# Reading a nanobody interface, swap by swap

The target is a bacterial iron-sulfur cluster carrier protein, or possibly one domain of it, and the binder is a nanobody.

Target sequence: MASDNEANLLPTPDQIESALEGVLDPELGVNIVALGLIYGIEVSPEGIVQLRMTMTTPACPLRTYLARQIAMQLSRIGGITGLRIEWVWDPPWTPEKMRPTARQQLGFPA

Starting nanobody: QVQLVESGGGLVQPGRSLRLSCAASGYVTEFLRMAWYRQAPGKQRELVASIDVARNTEYADSVKGRFTISRDNGKNTVYLQMNSLKPEDTAVYYCNVPGLDYWGQGTQVTVSS

Residues are numbered sequentially along each chain, without an antibody numbering scheme. Every structure and binding change here is computed by a model, and none is measured.

The site spans a target helix bearing Ala67, Arg68, Ala71, Met72, Ser75 and Arg76, a loop with Ile80 and Thr81, and the strand from Gly82 to Ile85, with Glu46 and Ile48 alongside. Of the nanobody's three binding loops, CDR1 lies along that strand, CDR2 meets the helix and CDR3 reaches Glu46. Each variant makes swaps in the current lead, the best nanobody so far, and is compared with it.

## L32I/A54R

In CDR1, Leu32 nestles among target Ala71, Leu74, Ser75, Ile80 and Thr81, while Ala54 in CDR2 only grazes target Met72. What do a rebranched side chain and a long, positive one do?

Result: Predicted affinity rises, and this variant becomes the current lead. Ile32 keeps those neighbours except Leu74, and Arg54 lies against Met72, though near the target's like-charged Arg76. Binder Tyr27 loses a backbone hydrogen bond to target Arg84. Covering Met72 may outweigh these costs, but this pair cannot apportion the credit.

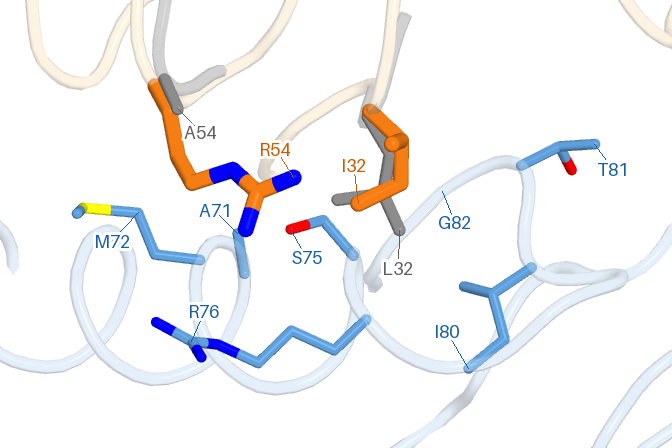
L32I/A54R near target Ala71, Met72 and Arg76, with old side chains gray, new ones orange and target residues blue. Dashes in these pictures mark polar contacts in a single prediction; the text follows the consensus of the predictions, so the two can differ.

## T29F

Thr29 in CDR1 pairs backbones with target Leu83 and hydrogen-bonds to the backbone of target Ile85. How does an aromatic ring fare here?

Result: The variant is predicted to bind far worse, and the model cannot place it reliably. Phenylalanine is bulky and has no hydroxyl, so it probably suits this exposed strand edge poorly.

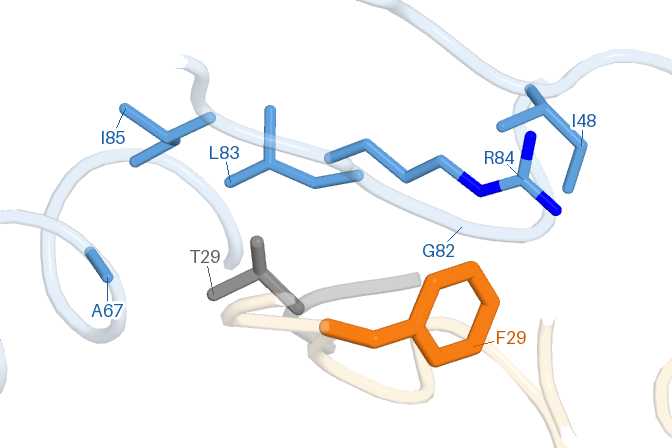
T29F beside target Leu83, Arg84 and Ile85.

## V28W/L100H

Val28 in CDR1 rests on target Gly82, and Leu100 in CDR3 on target Glu46. What follows from enlarging one and making the other polar?

Result: Predicted affinity falls sharply. Trp28 meets target Ile48 instead, while His100 touches Ile48 and hydrogen-bonds to target Thr81 and the Glu46 backbone. Binder residues 32, 33 and 97 also gain contacts. These additions do not explain the loss, and neither swap can be singled out.

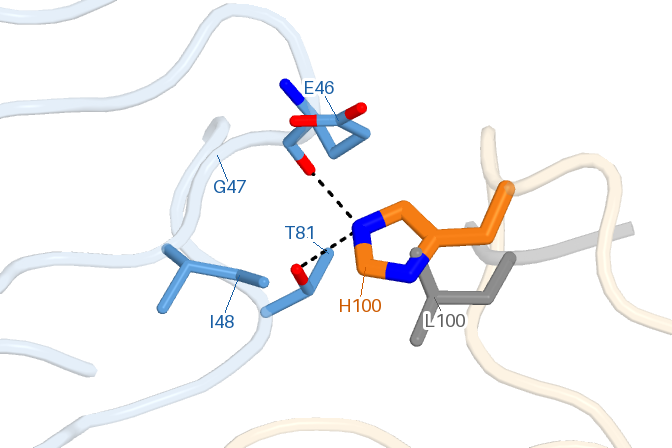
L100H among target Glu46, Ile48 and Thr81.

## T29L

Thr29 hydrogen-bonds with the backbone at target Leu83 and Ile85. Can leucine, nonpolar and moderately sized, do its job?

Result: This variant ranks far lower. Leu29 merely brushes the strand and the hydrogen bonds disappear, although binder Asn73 gains a backbone hydrogen bond to target Arg68. Threonine's short, branched, polar side chain may be what holds the backbones in register.

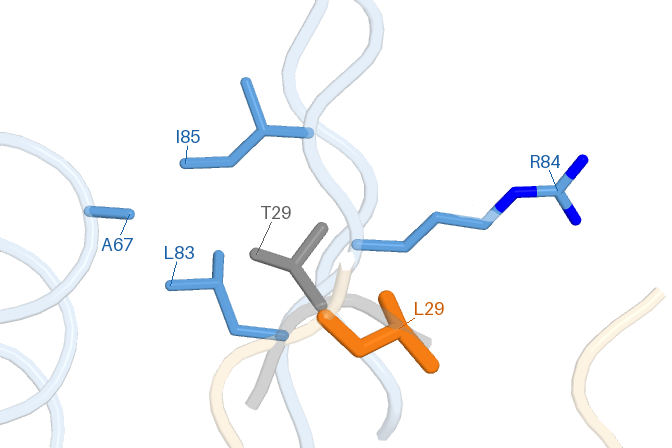
T29L next to target Ala67 and Leu83 through Ile85.

## V28E

Val28 covers target Gly82, a short way along the strand from positive Arg84. What does a negative charge do here?

Result: The swap is expected to hurt badly. Glu28 finds no lasting partner, binder Thr29 loses its strand hydrogen bonds and binder Tyr27 leaves Arg84, with new contacts at binder positions 32 and 54 failing to compensate. Compact valine probably helps seat the whole loop.

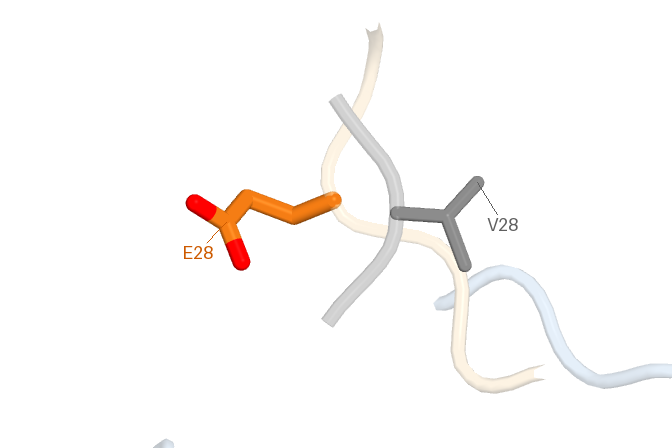
V28E with the old binder overlaid on the new pose, and no target residue within drawing range.

## I32F

Ile32 sits among target Ala71, Ser75, Ile80 and Thr81, and pairs backbones with Thr81. How does this hollow respond to a larger hydrophobic group?

Result: The variant is predicted to bind much worse. The nanobody shifts, Phe32 moves to target Gly82 and Leu83, and its backbone bond is lost. CDR2 also lets go of target Ala71 and Met72, suggesting that the ring is too big for the hollow.

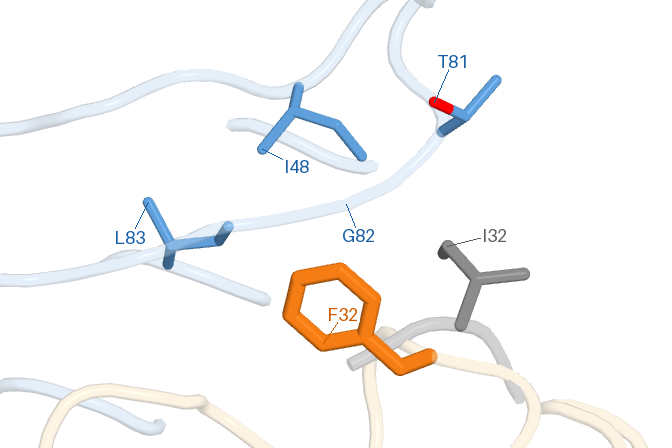
I32F near target Thr81, Gly82 and Leu83, with the old binder overlaid on the new pose.

## Y27P/E30P

In CDR1, Tyr27 leans on target Ile48 and Arg84, while Glu30 touches target Ala71 and pairs backbones with target Leu83. What happens when prolines stiffen the loop?

Result: Predicted affinity falls steeply, and no dependable binding arrangement emerges. Proline has no backbone NH and restricts the chain's shape, which could disrupt strand pairing. Losing the tyrosine ring may contribute too.

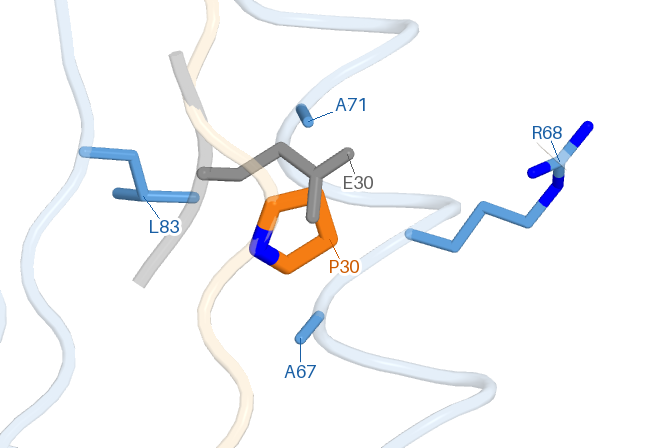
E30P facing target Ala67, Arg68, Ala71 and Leu83.

## I32L

Ile32 fills the hollow between target Ala71, Ser75, Ile80 and Thr81. What changes if leucine returns while binder Arg54 stays?

Result: Predicted affinity is about level, so the lead keeps Ile32. Leu32 preserves the backbone bond to Thr81, trading Ala71 for target Leu74 and Gly82. Either isomer seems to fit, which points to A54R as the main source of the earlier gain.

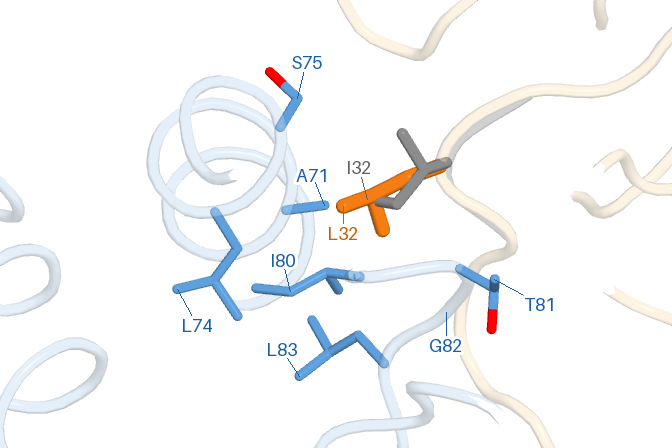
I32L among target Ala71, Leu74, Ser75, Ile80 and Thr81.

## T29Q/V53M

Thr29 bonds to the target strand at Leu83 and Ile85, and Val53 in CDR2 touches target Ala71 and Met72. How do longer side chains of similar polarity compare?

Result: The pair ranks much lower. Gln29 keeps the hydrogen bonds and adds packing against Ile85, while Met53 keeps valine's partners. The contacts offer no explanation, though ordering two more flexible side chains could carry a cost.

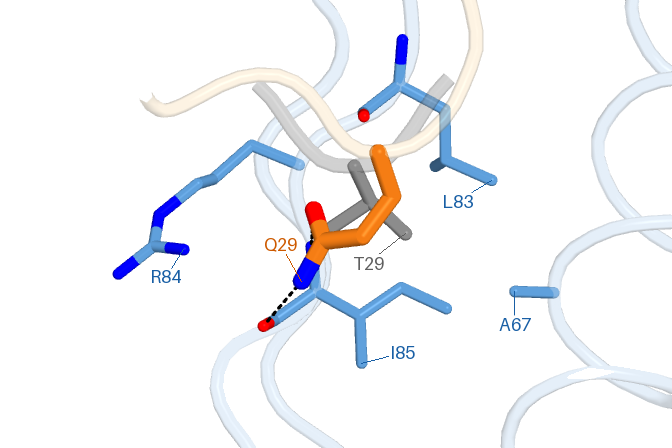
T29Q alongside target Leu83, Arg84 and Ile85.

## L100F

Leu100 in CDR3 lies against target Glu46. Does it matter whether this hydrophobic side chain is aliphatic or aromatic?

Result: The swap is expected to hurt. Phe100 gives up Glu46 for target Ile48. A flat, rigid ring may follow this surface less closely than leucine does.

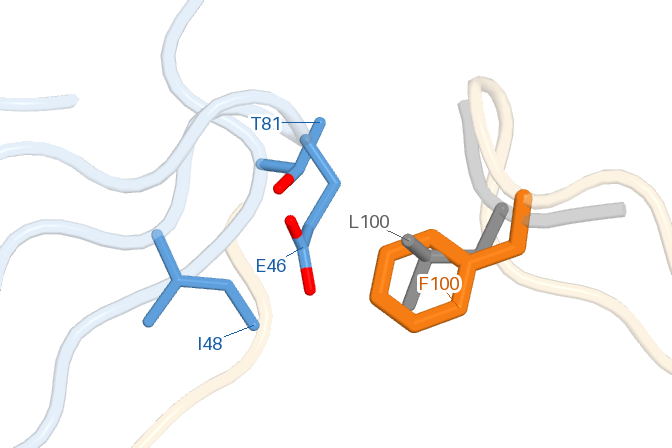
L100F near target Glu46, Ile48 and Thr81.

## Y27I/R54N

Tyr27 contacts target Ile48 and Arg84, while Arg54 covers target Met72 close to Arg76. What comes of shortening both and removing the charge?

Result: The variant is predicted to bind far worse, with its position on the target left uncertain. Any relief from charge repulsion may be outweighed by lost packing, but the two swaps cannot be separated.

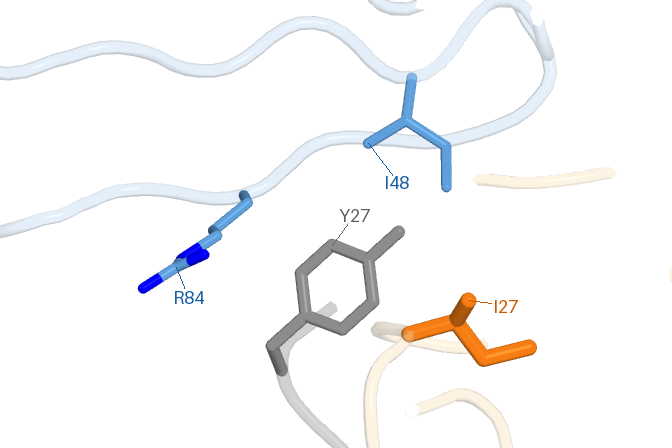
Y27I by target Ile48 and Arg84, with the variant overlaid on the earlier pose.

## V28N

Val28 sits over target Gly82. Can asparagine, similar in size but polar and uncharged, stand in?

Result: Predicted affinity falls a long way, and the model settles on no trustworthy complex. Taken with glutamate, this suggests that the position needs valine's nonpolar surface or its strand-favoring branching.

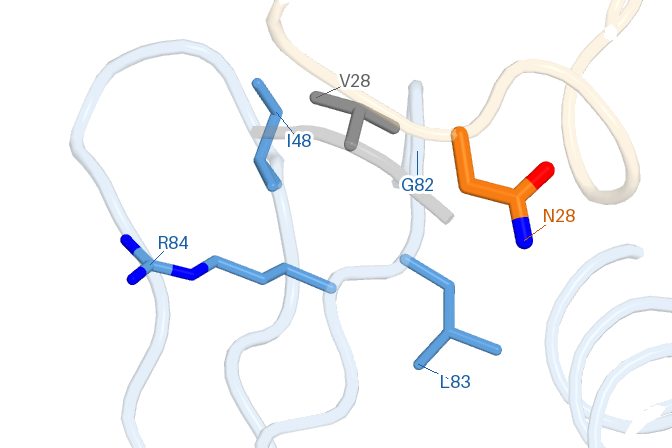
V28N near target Ile48, Gly82 and Arg84, with the variant overlaid on the earlier pose.

## E30L

Glu30 touches target Ala71 and pairs backbones with target Leu83, with positive Arg68 on the same helix. What does trading its charge for a hydrocarbon do?

Result: The variant is predicted to bind better and becomes the current lead. Leu30 keeps the backbone bond and Ala71, and adds target Ala67 and Arg68. The alanines and the arginine's hydrocarbon stem probably form a patch that rewards nonpolar cover.

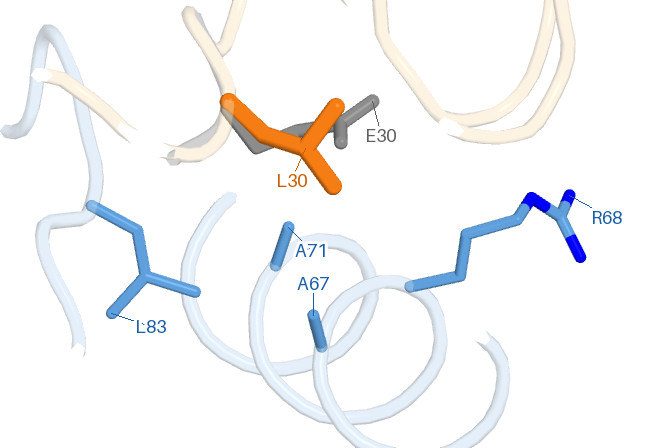
E30L against target Ala67, Arg68, Ala71 and Leu83.

## L30R/L100I

Leu30 now covers target Ala67, Arg68 and Ala71, while Leu100 touches target Glu46 and Thr81. How do a positive charge at one and an isomer at the other fare?

Result: This variant ranks far lower and cannot be docked with confidence. Arg30 would bring a like charge toward Arg68, a plausible cause, although Ile100 may share the blame.

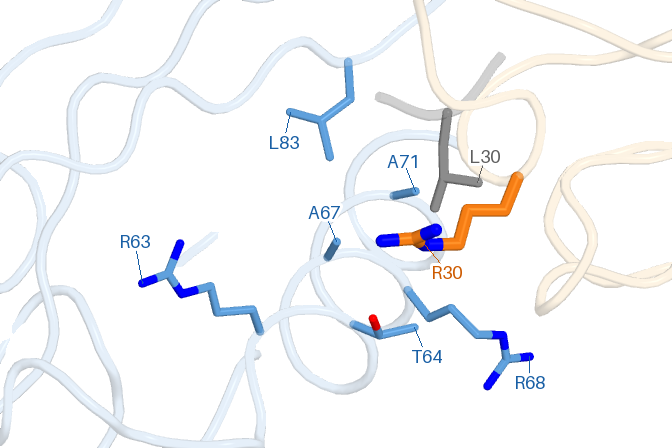
L30R near target Ala67, Arg68 and Ala71, with the variant overlaid on the earlier pose.

## P98V

Pro98 in CDR3 makes only glancing contact with target Thr81. What is the effect of valine in so peripheral a spot?

Result: Predicted affinity falls. Val98 skims Thr81 just as lightly, so contacts do not account for the change. Proline may instead help hold CDR3 in shape.

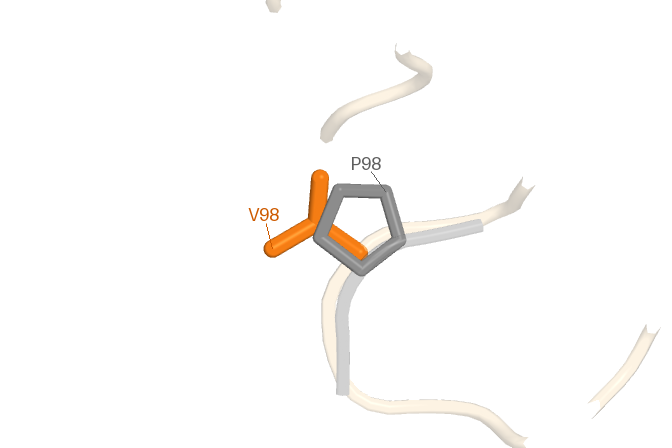
P98V, with no target residue within drawing range.

## T29Q/I32L

Thr29 bonds to target Leu83 and Ile85, and Ile32 occupies the hollow by target Ile80 and Thr81. How do glutamine and leucine perform with binder Leu30 in place?

Result: The combination is expected to hurt. The hydrogen bonds survive, Gln29 adds packing on Ile85, and Leu32 adds target Leu74 and Gly82. Since I32L alone was about neutral in the previous lead, suspicion falls on the longer Gln29, though the contacts show no defect.

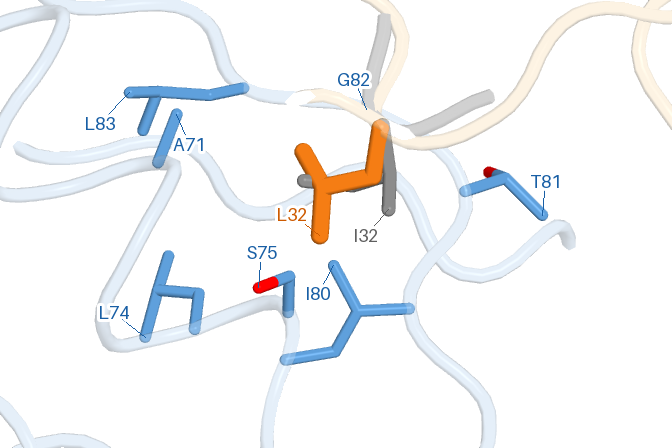
I32L surrounded by target Ala71, Leu74, Ser75, Ile80 and Gly82.

## L30K

Leu30 lies across target Ala67, Arg68 and Ala71. Can lysine, with a hydrocarbon stem and a charged tip, take its place?

Result: The variant is predicted to bind much worse, and its placement is unreliable. This lone swap supports the inference that positive charge is unwelcome on the nonpolar patch beside Arg68.

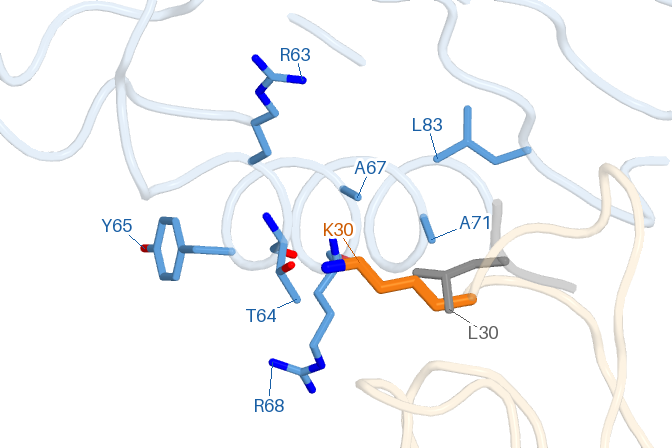
L30K near target Ala67, Arg68 and Ala71, with the variant overlaid on the earlier pose.

## L30R/F31P

Leu30 touches target Ala67, Arg68 and Ala71, while its CDR1 neighbour Phe31 only skims target Thr81 and Gly82. What does arginine do with a proline next to it?

Result: Predicted affinity falls heavily, leaving no convincing model of the complex. Charge at position 30 is again suspect, and proline could also distort the backbone between the strand-pairing binder residues 30 and 32.

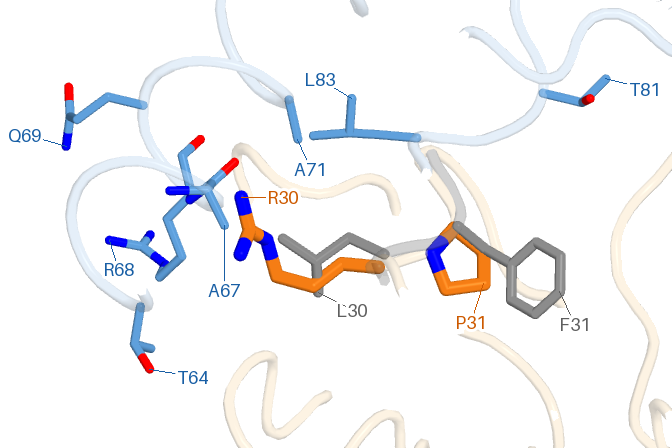
L30R/F31P near target Arg68, Ala71 and Thr81, with the variant overlaid on the earlier pose.

## F31Y

Phe31 has only slight contact with target Thr81 and Gly82. What does adding a hydroxyl to its ring change?

Result: The variant ranks about the same, and the lead keeps Phe31. Tyr31 stays marginal, now also brushing target Ile48. Binder Val28 gains contact with Ile48 and Gly82, while binder Leu100 loses Thr81. The ring's tip probably matters little to this interface.

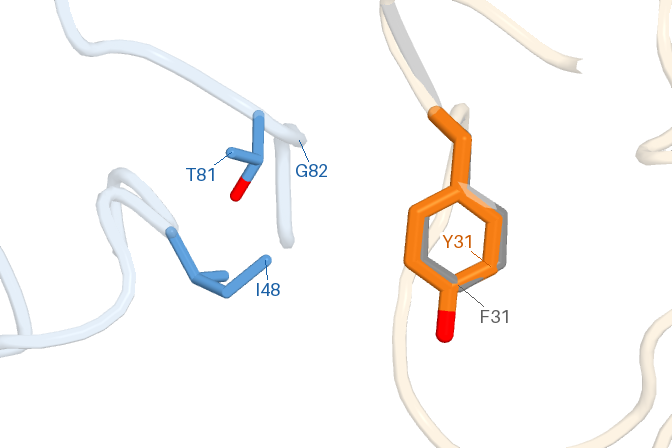
F31Y near target Ile48, Thr81 and Gly82.

## What this target wants

The best design overall carries E30L/L32I/A54R. It is predicted to bind far better than the starting nanobody, with a confidently modelled interface.

Final nanobody: QVQLVESGGGLVQPGRSLRLSCAASGYVTLFIRMAWYRQAPGKQRELVASIDVRRNTEYADSVKGRFTISRDNGKNTVYLQMNSLKPEDTAVYYCNVPGLDYWGQGTQVTVSS

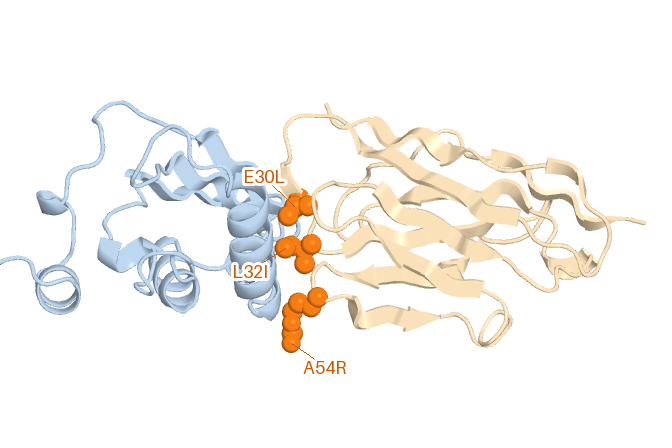
The final complex, with the target pale blue, the binder pale orange and side chains that differ from the start as orange spheres.

The predictions favor a CDR1 that pairs with the target's strand edge, with binder residues 29 and 30 bonding to target Leu83 and residue 32 to target Thr81. Position 29 does best with small, polar threonine, and position 28 with compact, nonpolar valine. Position 30 prefers leucine over the helix patch at target Ala67, Arg68 and Ala71, while the hollow at position 32 accepts isoleucine or leucine.

Around this core, the predictions favor keeping binder Arg54 against target Met72, binder Leu100 against target Glu46 and Thr81, and Pro98 within CDR3. Binder Tyr27 on target Arg84 and binder Val53 on the helix also look worth keeping, though neither was changed alone. Position 31 tolerates phenylalanine or tyrosine.

They disfavor aromatic rings at binder positions 29, 32 and 100, polar side chains at 28, positive charge at 30 and, less certainly, prolines in CDR1. On this target, extra contacts alone are a poor guide to predicted affinity: side chains do best when they fit the surface and leave the backbone pairing intact.